Nanobody Mutants Against a Streptomyces Acyl Carrier Protein

Target, acyl carrier protein from Streptomyces (possibly one domain of it): MLVSYQTLAGYVSYHFGIEAETLRPDLTFEDLEMDSLALMELVVVIESETGIQIPDDAGEIGPHTTLAEAAAAVSRIAECAAR
Binder, starting nanobody (VHH): QVQLVESGGGLVQAGDSLRLSCAASGRTSGLRSMAWFRQAPGKEREFVAAILLKTGVTYYADSVRGRFTISKDNAKNTVNLRMNSLKSEDTAIYYCAASERRGFGRYLEPDFYNYWGQGTQVTVSS

Backbone model:
Amino acid sequence: MLVSYQTLAGYVSYHFGIEAETLRPDLTFEDLEMDSLALMELVVVIESETGIQIPDDAGEIGPHTTLAEAAAAVSRIAECAAR
Amino acid sequence: QVQLVESGGGLVQAGDSLRLSCAASGRTSGLRSMAWFRQAPGKEREFVAAILLKTGVTYYADSVRGRFTISKDNAKNTVNLRMNSLKSEDTAIYYCAASERRGFGRYLEPDFYNYWGQGTQVTVSS
Repeated sequence: MLVSYQTLAGYVSYHFGIEAETLRPDLTFEDLEMDSLALMELVVVIESETGIQIPDDAGEIGPHTTLAEAAAAVSRIAECAAR
Repeated sequence: QVQLVESGGGLVQAGDSLRLSCAASGRTSGLRSMAWFRQAPGKEREFVAAILLKTGVTYYADSVRGRFTISKDNAKNTVNLRMNSLKSEDTAIYYCAASERRGFGRYLEPDFYNYWGQGTQVTVSS
């Protein structure tokens, strides 16, 4: 299962009330001023919406991760889990 | 210290458009976000829209989404609110607010903002 940038941006927009048109693939979570609690909430949203279980040690999803990189990381995790 | 000055308010008819401006002056280099709030007579001050100054990321209240647009002029530390399809329920005093704080998820809260303008009246008649 692939999670596109647009799918991830939609989760961010809907859950956090950010206007989707102002989101860009190269923005980091730090650029959105998200703290560790907000990132944890986003991970929970992704897991709930997709059914993908994201490991606690998935280091590719952090403050300096871009939205595009996060989508790619979730997709990779999902592909590994589906095997 | 930061001073905020709103302009552009006035009396308009329902369905009209109006543009508000907020100019920030003083020690503005630390500002991270600016926002518009409004207060109708007898009501609590309510969030309208916010913008992160570094990135241009924006937030809107559901009641104005699709009708209002917040934007910034990077060269002047000026934030604008373009209000289209105005309704009588948009009648209020509109306040500009600004913050130096990091605070994801708190942009809707008036107490998040350090600086406030004096407000500009918008009146929408039918």

Acyl carrier proteins shuttle growing acyl chains between enzymes. The complexes described here, and the verdicts on binding drawn from them, were computed rather than measured. Residues are numbered sequentially along each chain, so the nanobody numbers do not follow an antibody numbering scheme.

The site on the target combined helix residues (F16, T22, E30, D31, L32, A38, E41) with loop residues (G17, I18, E19, L23, R24, L27, E33, M34). It offered greasy patches bordered by several acids. In the starting design, CDR1 supplied R32, which formed a salt bridge with target E33. In CDR2, L52 and V57 rested on L32, T55 lay against L27 and D31 while its backbone hydrogen-bonded to R24, T58 paired with E19 and T22, and Y59 covered G17 and I18. Framework residues Y60 and R65 both met E19, the latter through a salt bridge. In CDR3, F104 sat among F16, I18, E33, M34 and A38, and Y107 hydrogen-bonded to E33.

1. The first mutant carried R102H in CDR3. The arginine had only grazed target residues E30 and E33. The swap is predicted to be neutral, and the starting design remained the best design so far. The histidine could not be placed with confidence, so its contacts do not explain the result. At most, little was at stake where the original contact was so slight.

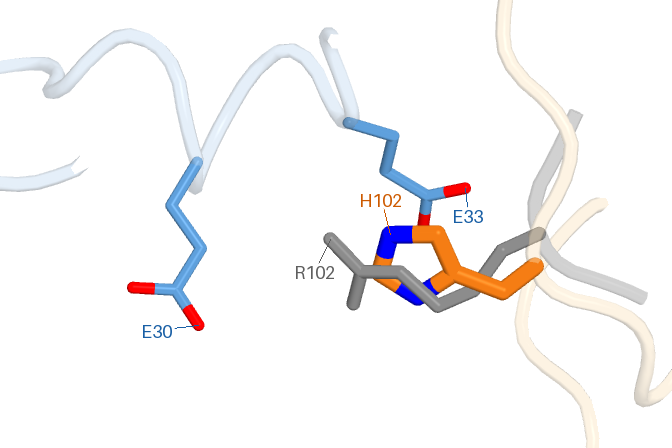
Close-up of R102H, with the old side chain in gray, the new one in orange and target residues E30 and E33 in blue. These views use one predicted model apiece and draw its polar contacts as dashes; the discussion ignores those that don't recur across predictions.

2. The next mutant carried T55V in CDR2. The threonine lay against target residues L27 and D31, and its backbone hydrogen-bonded to R24. Predicted binding is far stronger, and V55 was carried forward in the best design so far. The valine kept all of these contacts, including the backbone bond, which does not depend on the side chain. The listed contacts therefore do not account for so large a gain.

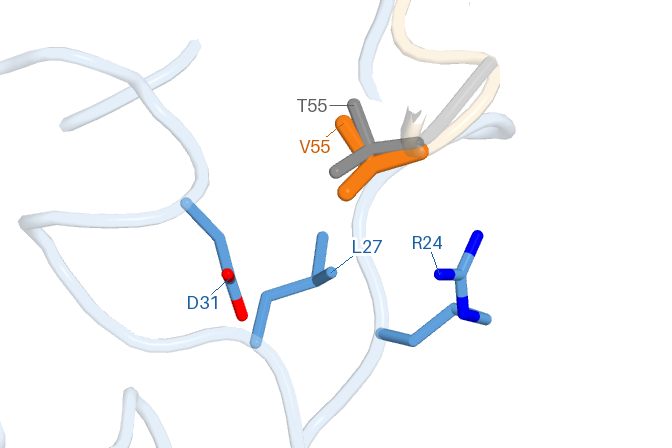
Close-up of T55V, with target residues R24, L27 and D31.

3. G105Y placed a large aromatic residue in CDR3, where the glycine had made no steady contact with the target. The swap is predicted to be deleterious and was not kept. Y105 did reach the target, resting on F16 and both touching and hydrogen-bonding to E41, while the binder's F104 gained contact with I18. However, the binder's Y107 lost its hydrogen bond to E33, a loss that may have offset the gains.

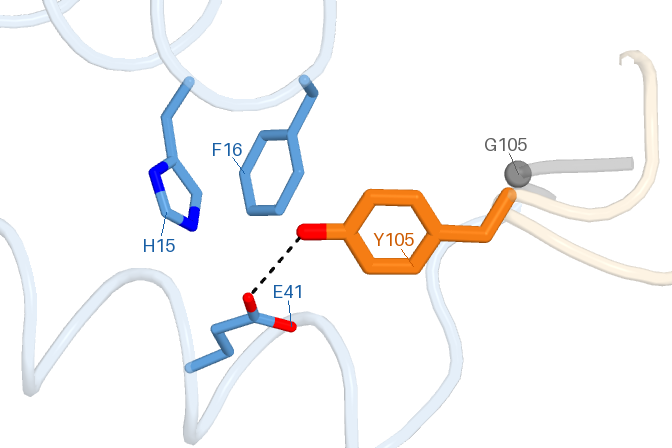
Close-up of G105Y, with target residues H15, F16 and E41.

4. This mutant combined R32H in CDR1 with R102S and F104V in CDR3. Before the swaps, R32 formed a salt bridge with target E33, R102 brushed E30 and E33, and F104 packed against F16, E33, M34 and A38. Predicted binding is weaker, so the best design so far was unchanged. H32 kept a hydrogen bond to E33, S102 touched E33, and V104 lost A38 but gained a backbone-to-backbone bond with E33. Replacing two arginines beside acidic residues may have cost favorable charge, though the trio cannot show which swap mattered.

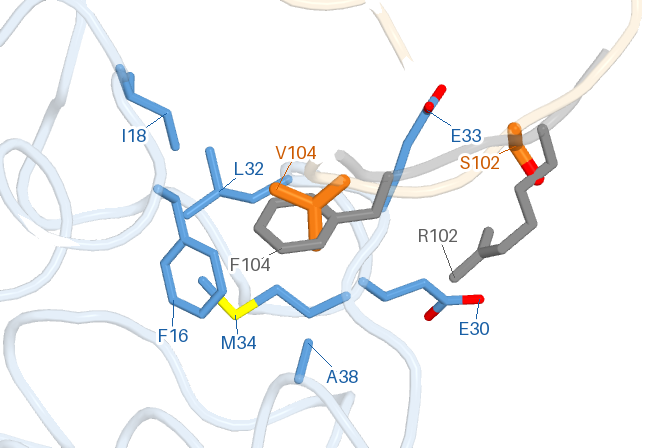
Close-up of F104V and R102S, with target residues F16, I18, E30, L32, E33, M34 and A38.

5. F104V was then made alone. The phenylalanine filled a CDR3 position against target residues F16, E33, M34 and A38. By itself the swap is predicted to be deleterious, and F104 stayed. V104 kept only F16 and M34. Elsewhere on the binder, R102 gained a salt bridge with E33 and contact with D35, while V57 lost L32 and Y107 lost its bond to E33. The likely reason is size: valine covers less greasy surface than phenylalanine.

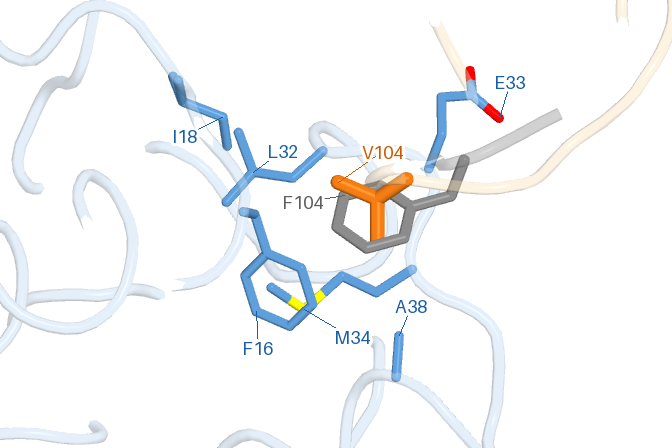
Close-up of F104V, with target residues F16, I18, L32, E33, M34 and A38.

6. R32H was also tested alone. This CDR1 arginine held target E33 through a salt bridge. The single swap is predicted to be deleterious, leaving R32 in the best design so far. H32 made only slight contact with E33. Histidine is shorter than arginine and often uncharged, so it was probably a poorer partner for this acid in this background.

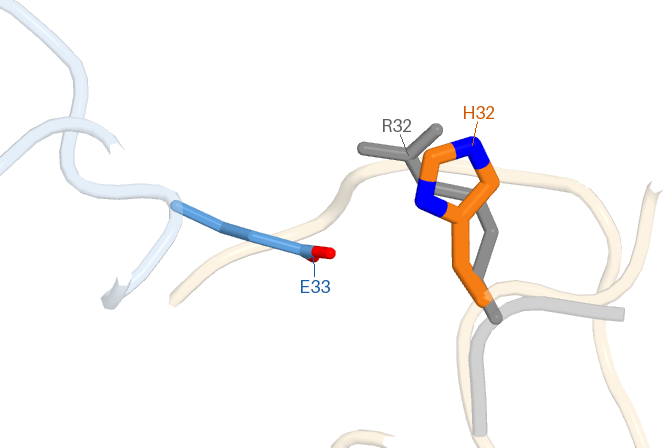
Close-up of R32H, with target residue E33.

7. Here two CDR2 swaps, G56Q and V57S, accompanied F104W in CDR3. G56 had just touched target residue T22, V57 had rested on I18 and L32, and F104 had packed against F16, E33, M34 and A38. The combination is predicted to be strongly deleterious, and none of it was retained. None of the three new residues could be placed reliably, so no new contacts can be described. The bulk of tryptophan and the polarity of serine are both plausible causes, but the mutant does not separate them.

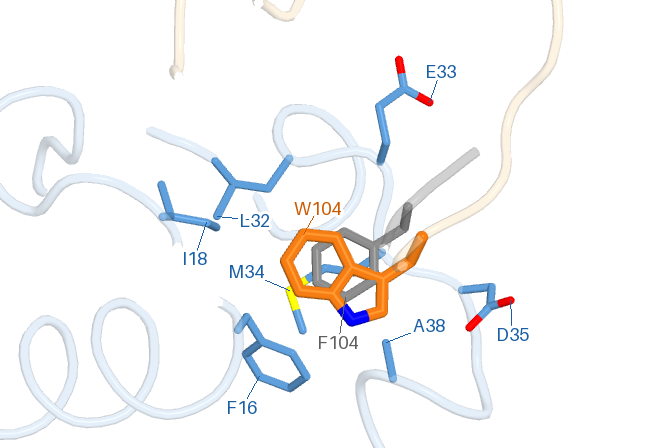
Close-up of F104W, with target residues F16, I18, L32, E33, M34, D35 and A38.

8. L52K exchanged a greasy CDR2 residue for a charged one. The leucine had made only light contact with target residues D31 and L32. Predicted binding is weaker, and L52 was kept. Yet K52 packed against E33 and formed a salt bridge with it, V57 gained T22, and F104 gained I18. The one listed loss was the hydrogen bond from Y107 to E33. These contacts do not clearly explain the unfavorable outcome.

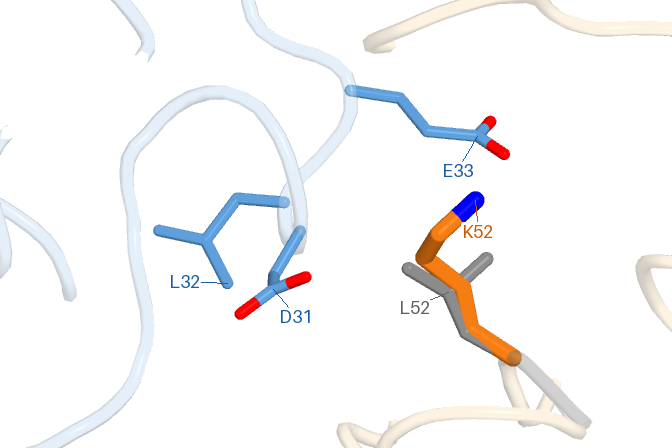
Close-up of L52K, with target residues D31, L32 and E33.

9. V55M returned to the CDR2 position that lay over target residues L27 and D31 and hydrogen-bonded through its backbone to R24. The swap is predicted to be strongly deleterious, so V55 stayed. No reliable placement was found for the methionine. Its longer, more flexible side chain may suit this spot poorly, although both residues are hydrophobic.

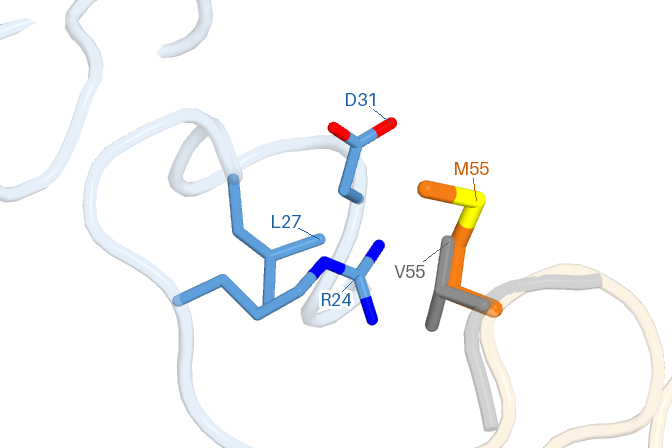
Close-up of V55M, with target residues R24, L27 and D31.

10. This mutant joined Y59F in CDR2 to G103L and Y107V in CDR3. Y59 had covered target residues G17 and I18, G103 had scarcely met E33, and Y107 had hydrogen-bonded to E33. Together the swaps are predicted to be deleterious, and all three were dropped. F59 still covered G17 and I18, but L103 and V107 made no steady contact. K54 gained a salt bridge with D31, while the V55 backbone lost R24. Valine cannot replace tyrosine's side-chain hydrogen bond, which may have contributed, but no single swap can be blamed.

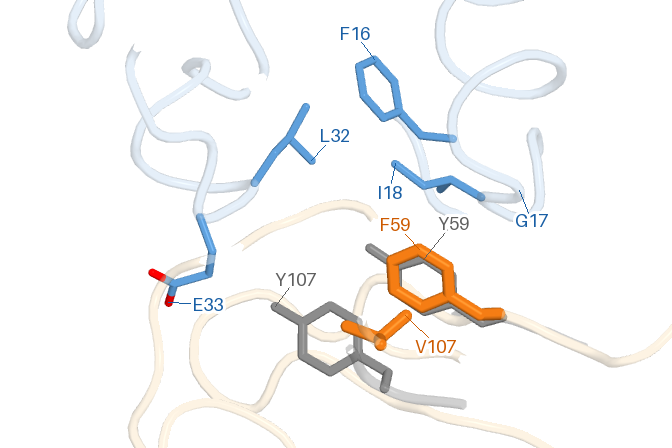
Close-up of Y59F and Y107V, with target residues F16, G17, I18, L32 and E33.

11. Y59H changed the same CDR2 tyrosine alone, again at the patch formed by target residues G17 and I18. Predicted binding is far weaker, and Y59 remained. The histidine had no dependable placement. It is smaller and more polar than tyrosine, so it probably covers this patch less well.

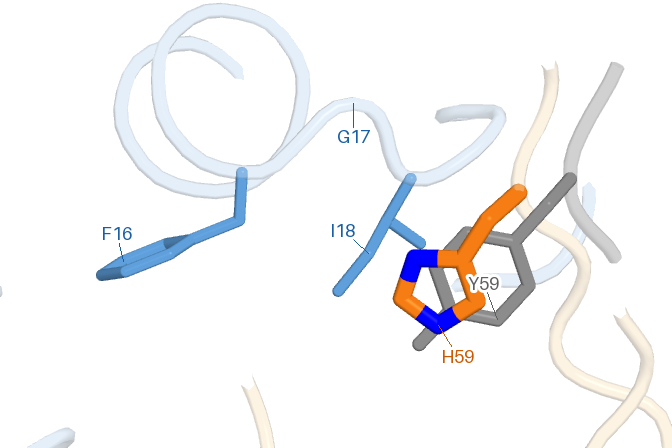
Close-up of Y59H, with target residues F16, G17 and I18.

12. R32H, L52K and F104V were next brought together. R32 had its salt bridge with target E33, L52 its light contact with D31 and L32, and F104 its packing against F16, E33, M34 and A38. The set is predicted to be beneficial, and H32, K52 and V104 all entered the best design so far. K52 formed a salt bridge with E33, which H32 only skimmed. V104 kept F16 and M34 and paired with E33 backbone to backbone. R102 bonded to the backbone of E30, and the G103 backbone to E33. V57 exchanged L32 for T22, and Y107 lost E33. Each swap had been unfavorable alone, so the benefit belongs to the combination; the new lysine may have made up for the lost arginine charge.

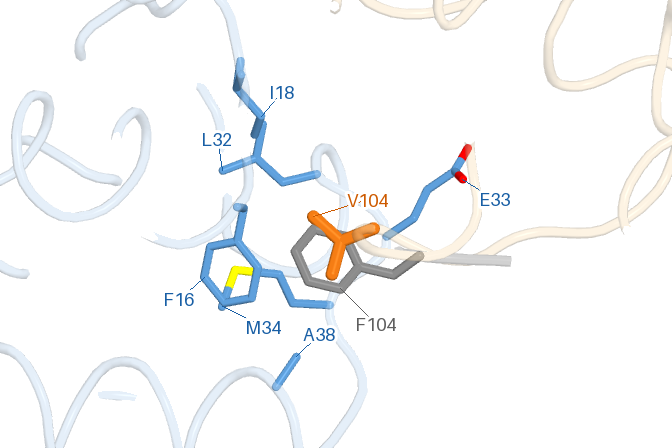
Close-up of F104V, with target residues F16, I18, L32, E33, M34 and A38.

13. G105Y was tried again in this new background, where the CDR3 glycine still had no steady contact with the target. This time the swap is predicted to be beneficial, and Y105 was carried forward. The tyrosine rested on target residues F16, A38 and E41 and hydrogen-bonded to E41. Its aromatic ring and polar group suit a greasy patch beside an acid. The Y107 bond to E33 that had been lost in the earlier test was already absent here, which may explain the different outcome.

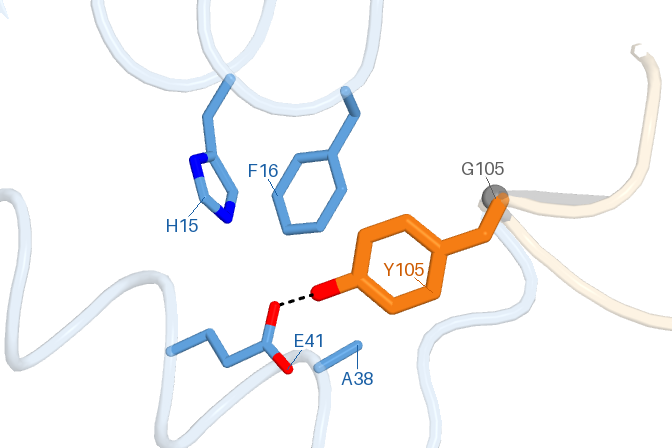
Close-up of G105Y, with target residues H15, F16, A38 and E41.

14. Y107R altered a CDR3 tyrosine whose side chain now hydrogen-bonded to the backbone of target F16. Predicted binding is stronger, and R107 joined the best design so far. The arginine itself made no steady contact. Around it, H32 gained a hydrogen bond to E33, V104 gained L32 but lost its backbone pairing with E33, and R106 paired with F16 backbone to backbone. Positive charge near an acidic surface may help, but the contacts explain the gain only in part.

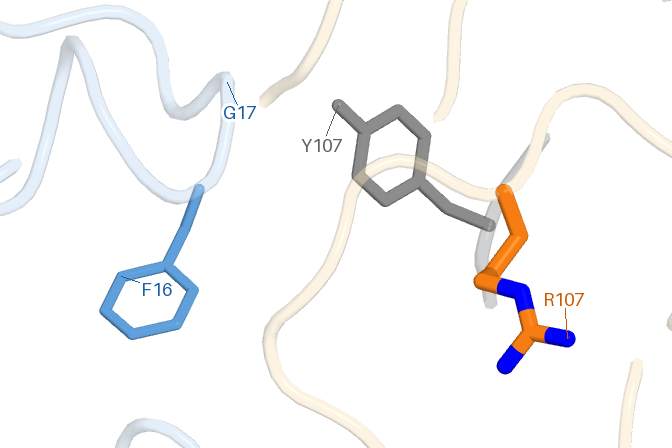
Close-up of Y107R, with target residues F16 and G17.

15. H32R restored the original CDR1 arginine in place of a histidine that hydrogen-bonded to target E33. The swap is predicted to be neutral, so H32 was left in place. R32 regained its salt bridge with E33. Because K52 already supplied a positive charge to that acid, a second one may have added little.

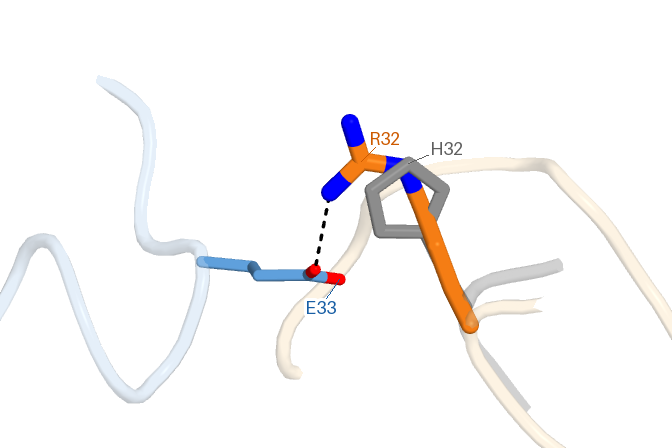
Close-up of H32R, with target residue E33.

16. V55T restored the original CDR2 threonine. The valine lay against target residues L27 and D31, with its backbone bonded to R24. Predicted binding is essentially unchanged, and V55 was retained. T55 made the same contacts, while H32 lost its bond to E33. The large advantage valine showed in the starting background did not reappear here, and the contacts do not say why.

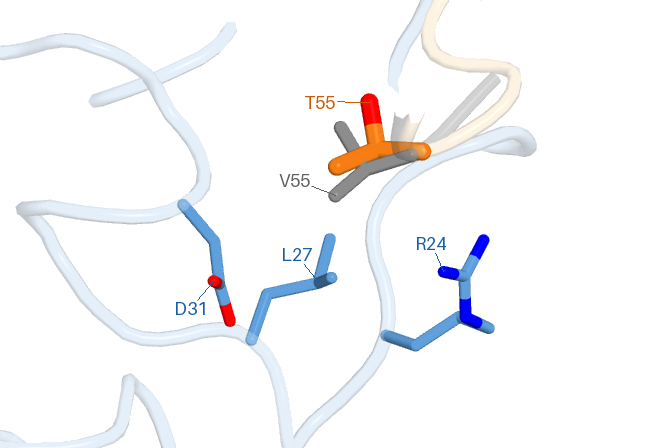
Close-up of V55T, with target residues R24, L27 and D31.

The best design overall was the mutant carrying R32H, L52K, T55V, F104V, G105Y and Y107R, and its predicted binding is far stronger than that of the starting design.

Final binder: QVQLVESGGGLVQAGDSLRLSCAASGRTSGLHSMAWFRQAPGKEREFVAAIKLKVGVTYYADSVRGRFTISKDNAKNTVNLRMNSLKSEDTAIYYCAASERRGVYRRLEPDFYNYWGQGTQVTVSS

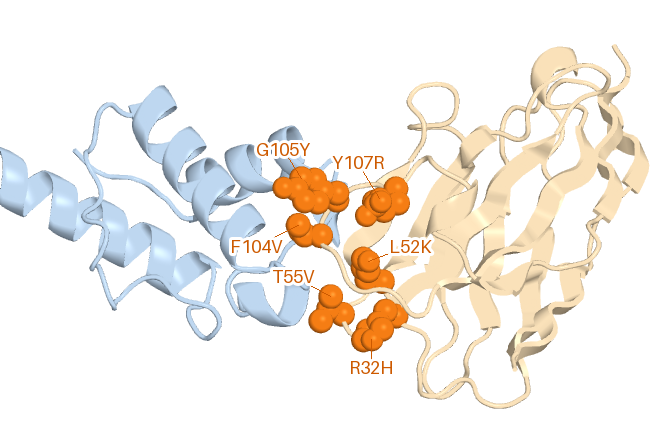
The whole final complex, with the target in pale blue, the binder in pale orange and the side chains that differ from the start as orange spheres.

What this target wants from a binder, as far as the predictions show, is positive charge around its acids and well-fitted hydrophobic or aromatic side chains between them. E33 is the central acid. The predictions favor K52 as its partner when H32 and V104 are also present, and position 32 then tolerates histidine or arginine. In the earlier background, arginine was preferred at 32.

At position 55, a compact side chain is favored: valine or threonine served in the final background, whereas methionine was strongly disfavored. Y59 should stay aromatic and probably tyrosine. Histidine failed there in prediction, while phenylalanine was tested only alongside other swaps. Position 104 needs a hydrophobic residue, with the preferred size depending on its neighbors: phenylalanine early, valine within the final set. Tryptophan fared badly, but only in company. Y105 is favored for reaching F16, A38 and E41 once the surrounding residues have changed, and R107 is favored despite lacking a steady contact.

T58, Y60 and R65 meet T22 and E19 in both the starting and final designs. They were never varied, so keeping them is prudent rather than proven. The predictions advise against oversized or poorly fitting side chains at 55 and 59, and against judging a swap in only one background: several that looked unfavorable alone became useful together.